Mutating a nanobody against a YwqK family antitoxin

A tryptophan on a β-strand, with other aromatic and basic side chains for neighbours, marks the site considered here. The target is a YwqK family toxin-antitoxin system antitoxin from Flavobacteriales, possibly one domain of it. All structures and binding outcomes below are computed by a model, not measured by experiment.

Target sequence: MSIFSYNSNHKIITALLVVGWAVFHFVGNKDAERTFENGQVRSRGGTLNAKNHGLWIWYHTNGTKKMQGRFENGKRQGVWTSWNSKGIKILECTYIDDRLEGEYITWDNSGERQKTVVYKNDKEIH

Starting nanobody: QVQLVESGGGLVQAGGSLRLSCAASGSTFSTYNMGWYRQAPGKQREVVATSTSDGSTNYADSVKGRFTISRDNDKNTVDLQMNNLKPEDTADYYCRAQPRHMPDGDFEYWGQGTQVTVSS

Here is the predicted structure of the unmutated complex.
Amino acid sequence: MSIFSYNSNHKIITALLVVGWAVFHFVGNKDAERTFENGQVRSRGGTLNAKNHGLWIWYHTNGTKKMQGRFENGKRQGVWTSWNSKGIKILECTYIDDRLEGEYITWDNSGERQKTVVYKNDKEIH
Amino acid sequence: QVQLVESGGGLVQAGGSLRLSCAASGSTFSTYNMGWYRQAPGKQREVVATSTSDGSTNYADSVKGRFTISRDNDKNTVDLQMNNLKPEDTADYYCRAQPRHMPDGDFEYWGQGTQVTVSS
């Protein structure tokens, strides 16, 4: 019966496509971890299709966060934050497709706000 | 994500001039710290000149007064004007791009280089 024969071939073809898709996805994803000379974690993040993707975190030599932010398709996207080695936020800014957009805020090493600069499409507008 | 292509190298007599150009593609140029580096045969790669995204420039002592770095954010280029060239300037010259506010040594991009030979 052609319907049943087609149905059997469709399941086989579908299974092969699903396996192929899974292999492609598995090969396309890589986690990356880099270390200082003493073996402590320096940065951690992933890639998708050989481009930086997802949350990336960098560390000071004492193990506290230094910087974090997200990549999409290899481009910085969203809020990016930096801290000094005492855990005090010293920088916050926003990227859209690797371009600075909006407030660029800095604080000194004691946590007091230093200045705010406003960007539009990578250009300081004030 | 950034691709860099250098041009302008070649053979020149001592006392001559060359202008190197580095064209960047694939990402927004204005948020990158740009630099020219060089490597002579048998030596370590060294900084020649830098142009940070905020407009600041710095030069190696050996090239101050002879070399000028300039950037054009509209053309996505960074150039190195090299005047009064000396045989000691013979090297492969590399363009480097590093995204603003990233830790040193992470996500830096290099061109393939352009060779400069200065004959005596």

Residues are numbered sequentially along each chain, not by an antibody scheme. Mutations are always in the binder, and each variant is compared with the parent sequence, the best design so far. The starting nanobody has no reliably predicted binding position.

1. D106I, in CDR3, decreases predicted affinity. It trades a carboxylate for a branched hydrocarbon, but neither version docks convincingly, so no contact explains the loss.

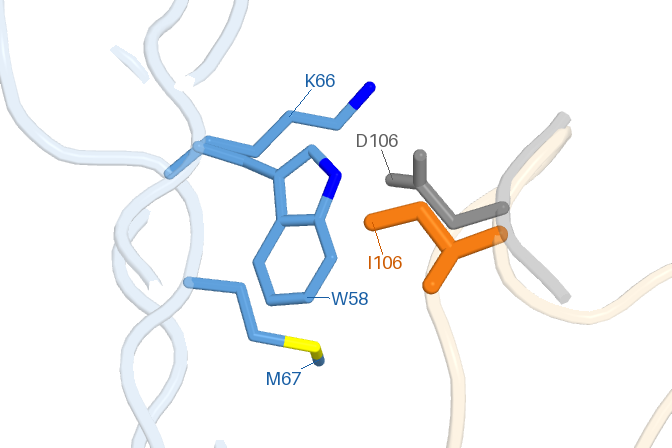
D106I near target W58, K66 and M67, with the old side chain gray, the new one orange and target residues blue. Dashes in these pictures mark polar contacts in a single prediction; a bond that most other predictions lack is treated as absent in the text.

2. With T28S+M102I+D106Q, the modelled interaction gets weaker. CDR1 loses a methyl group, while CDR3 gains a branched side chain and sheds a negative charge. The binder's placement remains uncertain, and the three effects cannot be separated.

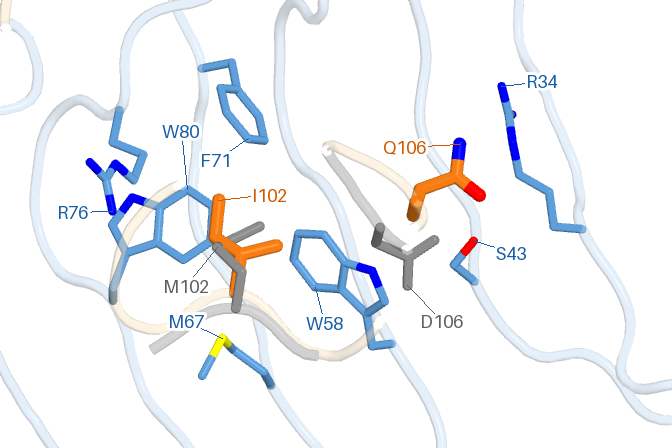
D106Q and M102I with target R34, S43, W58, F71 and W80.

3. M102W+P103K+F107Y is expected to be a weaker binder. CDR3 acquires bulk, a positive charge and a hydroxyl, and gives up a rigid proline. Again there is no dependable complex to interpret.

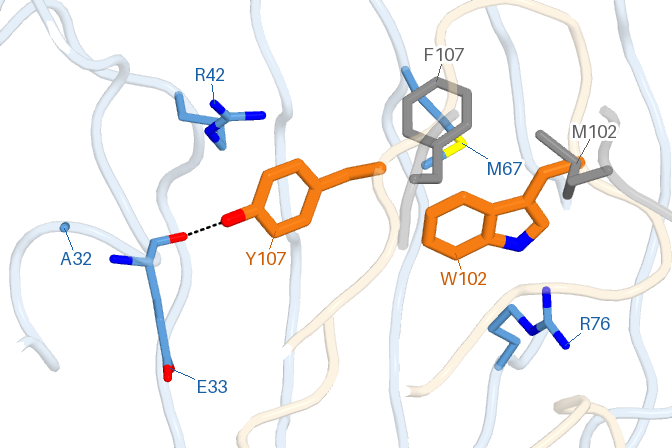
F107Y and M102W with target E33, R42, M67 and R76.

4. S30D leaves predicted affinity about the same. The added negative charge in CDR1 does not settle the binder on the target, and the starting sequence remains the parent.

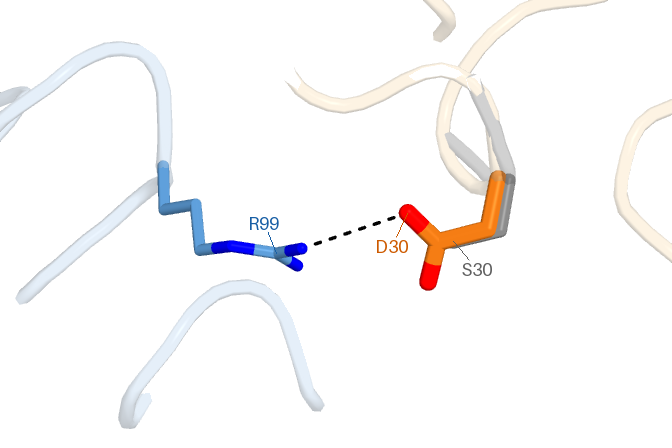
S30D with target R99.

5. S30T+R100I+M102I increases predicted affinity greatly and becomes the parent sequence. A well-defined complex appears: T30 rests against target D122, the backbone of I100 hydrogen bonds to target R76, and I102 lies against target W58, F71 and W80. Isoleucine suits that aromatic patch, and removing the binder's arginine may relieve repulsion near R76, but no mutation can be credited individually.

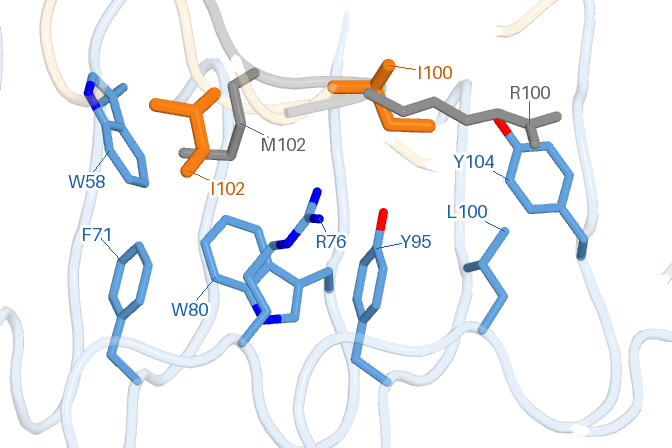
M102I and R100I with target W58, F71, R76 and W80.

6. T28N+I100S+F107K makes the modelled interaction much weaker. In the parent, T28 hydrogen bonds to target D122, the I100 backbone meets target R76, and F107 sits against target N52, W56, W58 and F71. The variant has no trustworthy placement. Lysine is a poor chemical substitute for a ring among aromatics, though either other mutation may contribute.

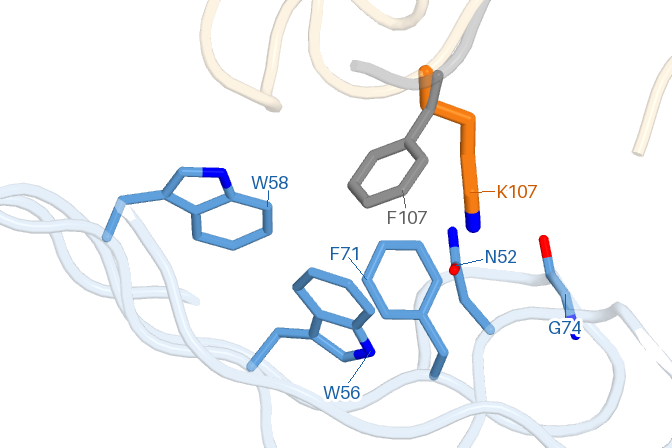
F107K with target N52, W56, W58 and F71.

7. Predicted affinity falls sharply with P99V+Y109R. In the parent, these CDR3 residues only graze the target, P99 at R76 and Y109 at G74, yet the defined complex is lost. Such light contacts explain little; proline may shape the loop, or the new arginine may be unwelcome near the target's basic residues.

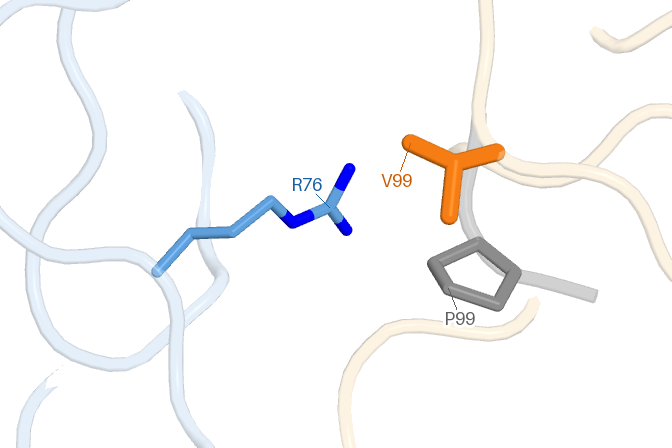
P99V with target R76.

8. P99I+H101F+D106E is expected to be a far weaker binder. Besides P99, it replaces two well-connected residues. H101 nestles against target M67, L91 and Y104 and hydrogen bonds to target Y95 and Y104. D106 forms salt bridges with target R34 and R42 and a hydrogen bond to W58. Phenylalanine cannot supply histidine's hydrogen bonds and glutamate lengthens the acid, but the loss of reliable docking cannot be traced to one change.

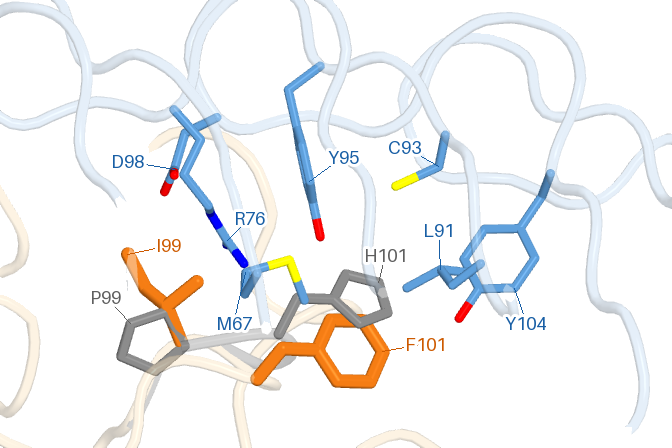
H101F and P99I with target M67, R76, L91, Y95 and Y104.

9. H101K alone causes a large decrease in predicted affinity. The model no longer places the binder with any certainty. Lysine can donate hydrogen bonds, but its flexible, charged chain probably cannot replace a compact ring between the target's methionine, leucine and tyrosines.

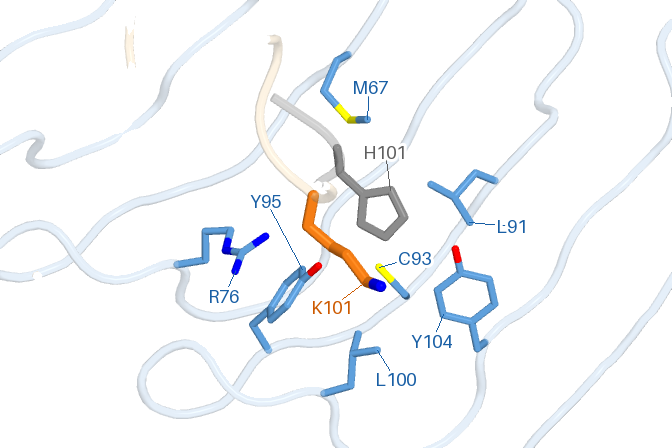
H101K with target M67, L91, Y95 and Y104.

10. With P103W+D106Y, the modelled interaction weakens greatly. The parent's P103 fits against target W58 and K66, and D106 pairs with the target arginines. No credible complex survives their replacement, perhaps because two large rings crowd the surface around W58.

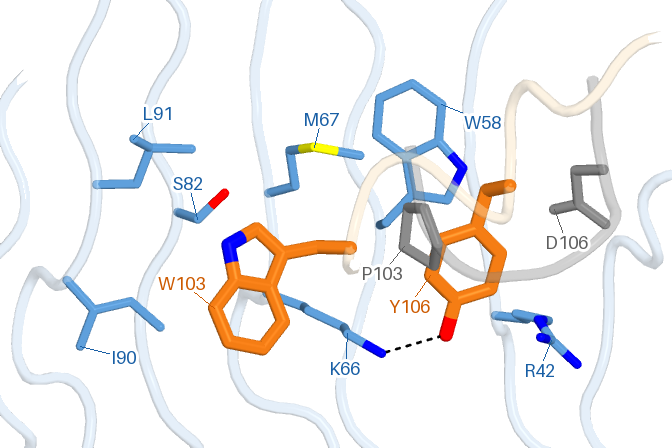
D106Y and P103W with target R42, W58, K66 and M67.

11. D106Q raises predicted affinity substantially and is carried forward. The aspartate's salt bridges give way to glutamine hydrogen bonds with target R34 and S43, while the bond to W58 persists and the side chain also leans on R34. Binder Q1 gains a backbone hydrogen bond with target G74, and I102 loses touch with target F71. A longer, neutral amide that both donates and accepts seems to suit this spot better than a charge. The same mutation was part of unsuccessful variant 2, so its benefit may depend on the surrounding sequence.

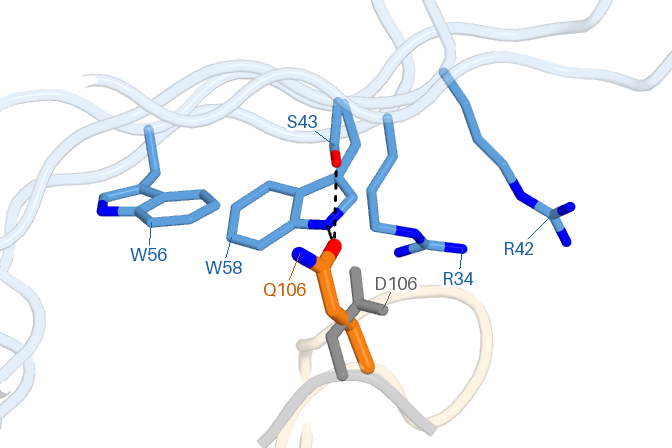
D106Q with target R34, R42, S43 and W58.

12. T30D+H101Y+F107W is expected to bind much more weakly. It puts an acid where T30 touched the acidic target D122, and enlarges the rings that fitted beside target Y95 and Y104 (H101) and target W56 and W58 (F107). Docking becomes unreliable, with repulsion and crowding both plausible causes.

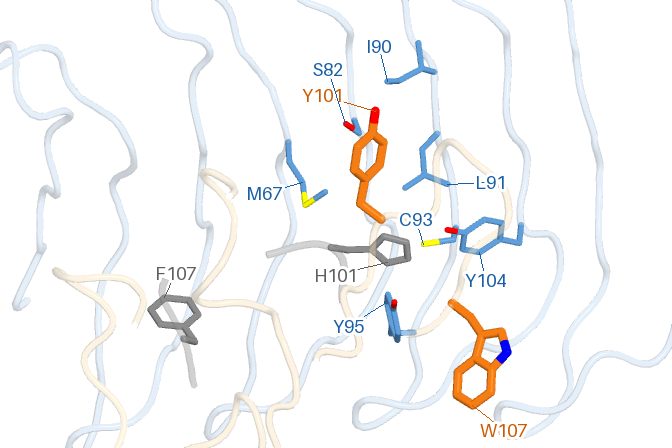
H101Y and F107W with target M67, L91, Y95 and Y104.

13. T28S lowers predicted affinity markedly. Serine keeps threonine's hydrogen bond to target D122. Elsewhere, I102 regains target F71 and Q106 loses its bond to target S43. These modest shifts do not readily account for so large a drop.

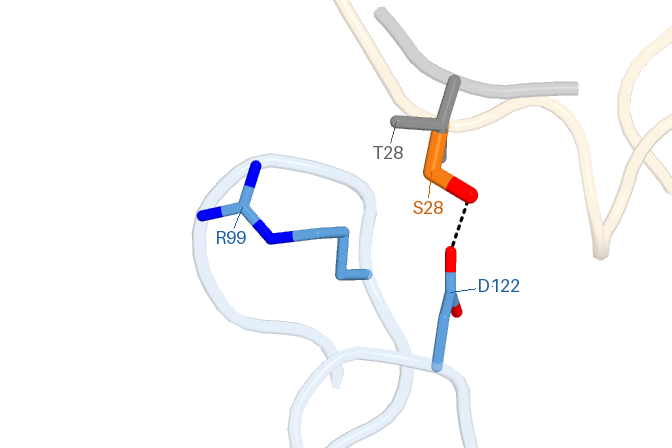
T28S with target R99 and D122.

14. For G26L+T30R+F107S, the modelled interaction is far weaker. The binder adopts a different position, losing the G26 backbone bond to target K75 and the F107 contacts with the aromatic patch. R30 leaves target D122 to lie against target Y104 and V117, forming a salt bridge with E124 but approaching the like charge of K115. The new ion pair evidently does not make up for what is lost.

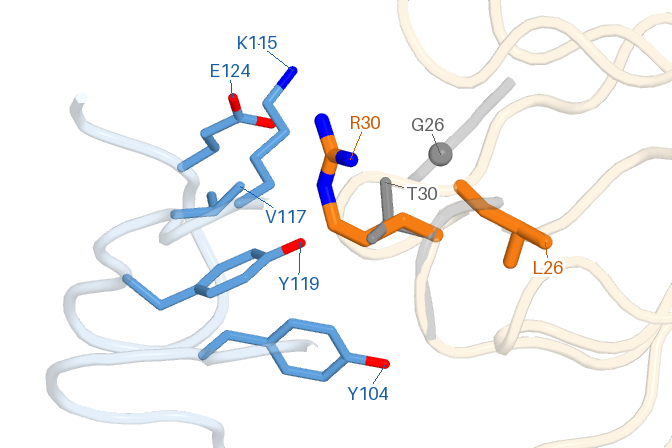
T30R and G26L with target Y104, K115, V117 and E124.

15. S27H decreases predicted affinity. Serine in this CDR1 position hydrogen bonds to target D98, whereas histidine only brushes target K75 and D98. The backbone bond between binder Q1 and target G74 also disappears. A small hydroxyl appears to fit here better than a ring.

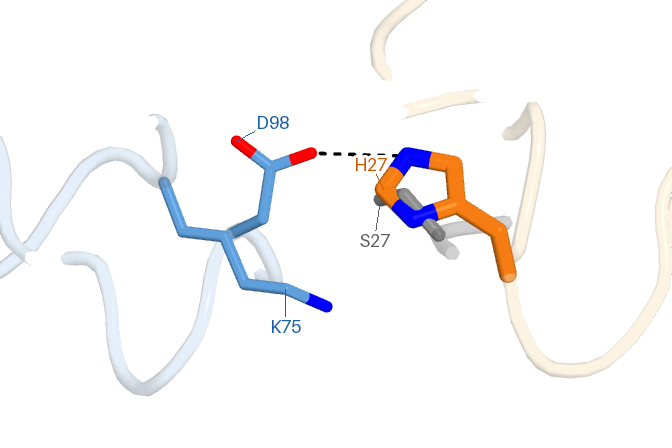
S27H with target K75 and D98.

16. H101V is expected to be a much weaker binder. Valine offers nonpolar surface but cannot hydrogen bond to target Y95 and Y104, and the complex is no longer well defined. Together with the other replacements at this position, this suggests that histidine's shape and polar nitrogens both matter.

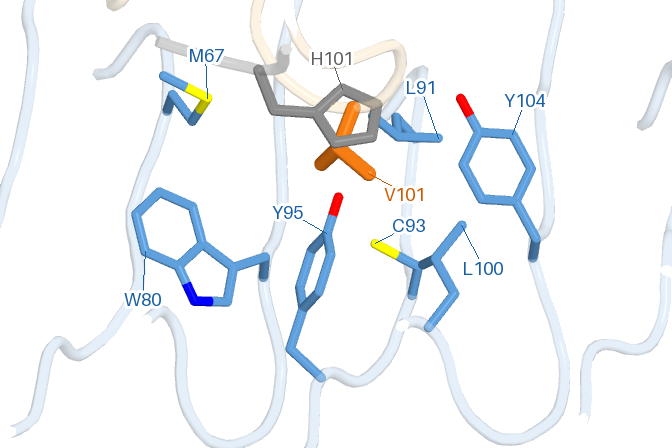
H101V with target M67, L91, Y95 and Y104.

17. T28S+F29I increases predicted affinity and becomes the parent sequence. S28 now makes only glancing contact with target D122, without threonine's hydrogen bond, and neither F29 nor I29 touches the target consistently. Since T28S alone was strongly unfavorable, F29I makes the difference on this background. The contacts do not show how; an indirect effect on the shape of CDR1 is possible.

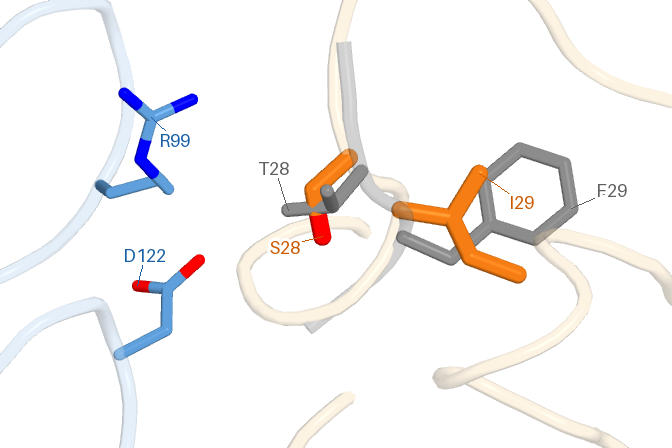
T28S and F29I with target R99 and D122.

The best design overall is variant 17, which carries T28S+F29I+S30T+R100I+M102I+D106Q. It has a confidently modelled interface and far higher predicted affinity than the starting nanobody.

Final sequence: QVQLVESGGGLVQAGGSLRLSCAASGSSITTYNMGWYRQAPGKQREVVATSTSDGSTNYADSVKGRFTISRDNDKNTVDLQMNNLKPEDTADYYCRAQPIHIPDGQFEYWGQGTQVTVSS

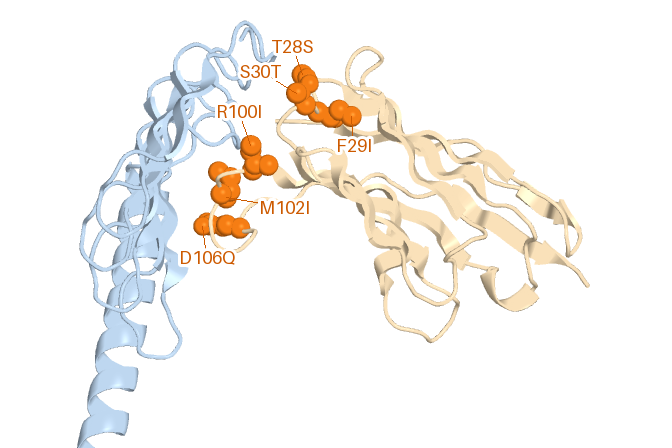
The final complex, with the target pale blue, the binder pale orange and side chains that differ from the start as orange spheres.

The predictions favor a CDR3 that surrounds target W58 with nonpolar side chains: isoleucine at 102, proline at 103 and phenylalanine at 107. They favor histidine at 101, bonding to target Y95 and Y104, and neutral glutamine at 106, bonding to target R34, S43 and W58. Binder D104 supplies the negative charge for target R42 and K66, although it is never varied.

Beside CDR3, the favored CDR1 is polar. S27 and Y32 hydrogen bond to target D98, T31 bonds to target R76, and T30 rests on target D122. Backbone bonds from binder Q1, G26 and I100 reach target G74, K75 and R76, respectively. Serine at 28 is favored only together with isoleucine at 29.

The predictions argue against replacing H101, putting histidine at 27, or introducing T28S alone. Less certainly, because the evidence comes from combined mutations, they also discourage replacing P99, P103 or F107, or placing a charge at 30 in the docked binder.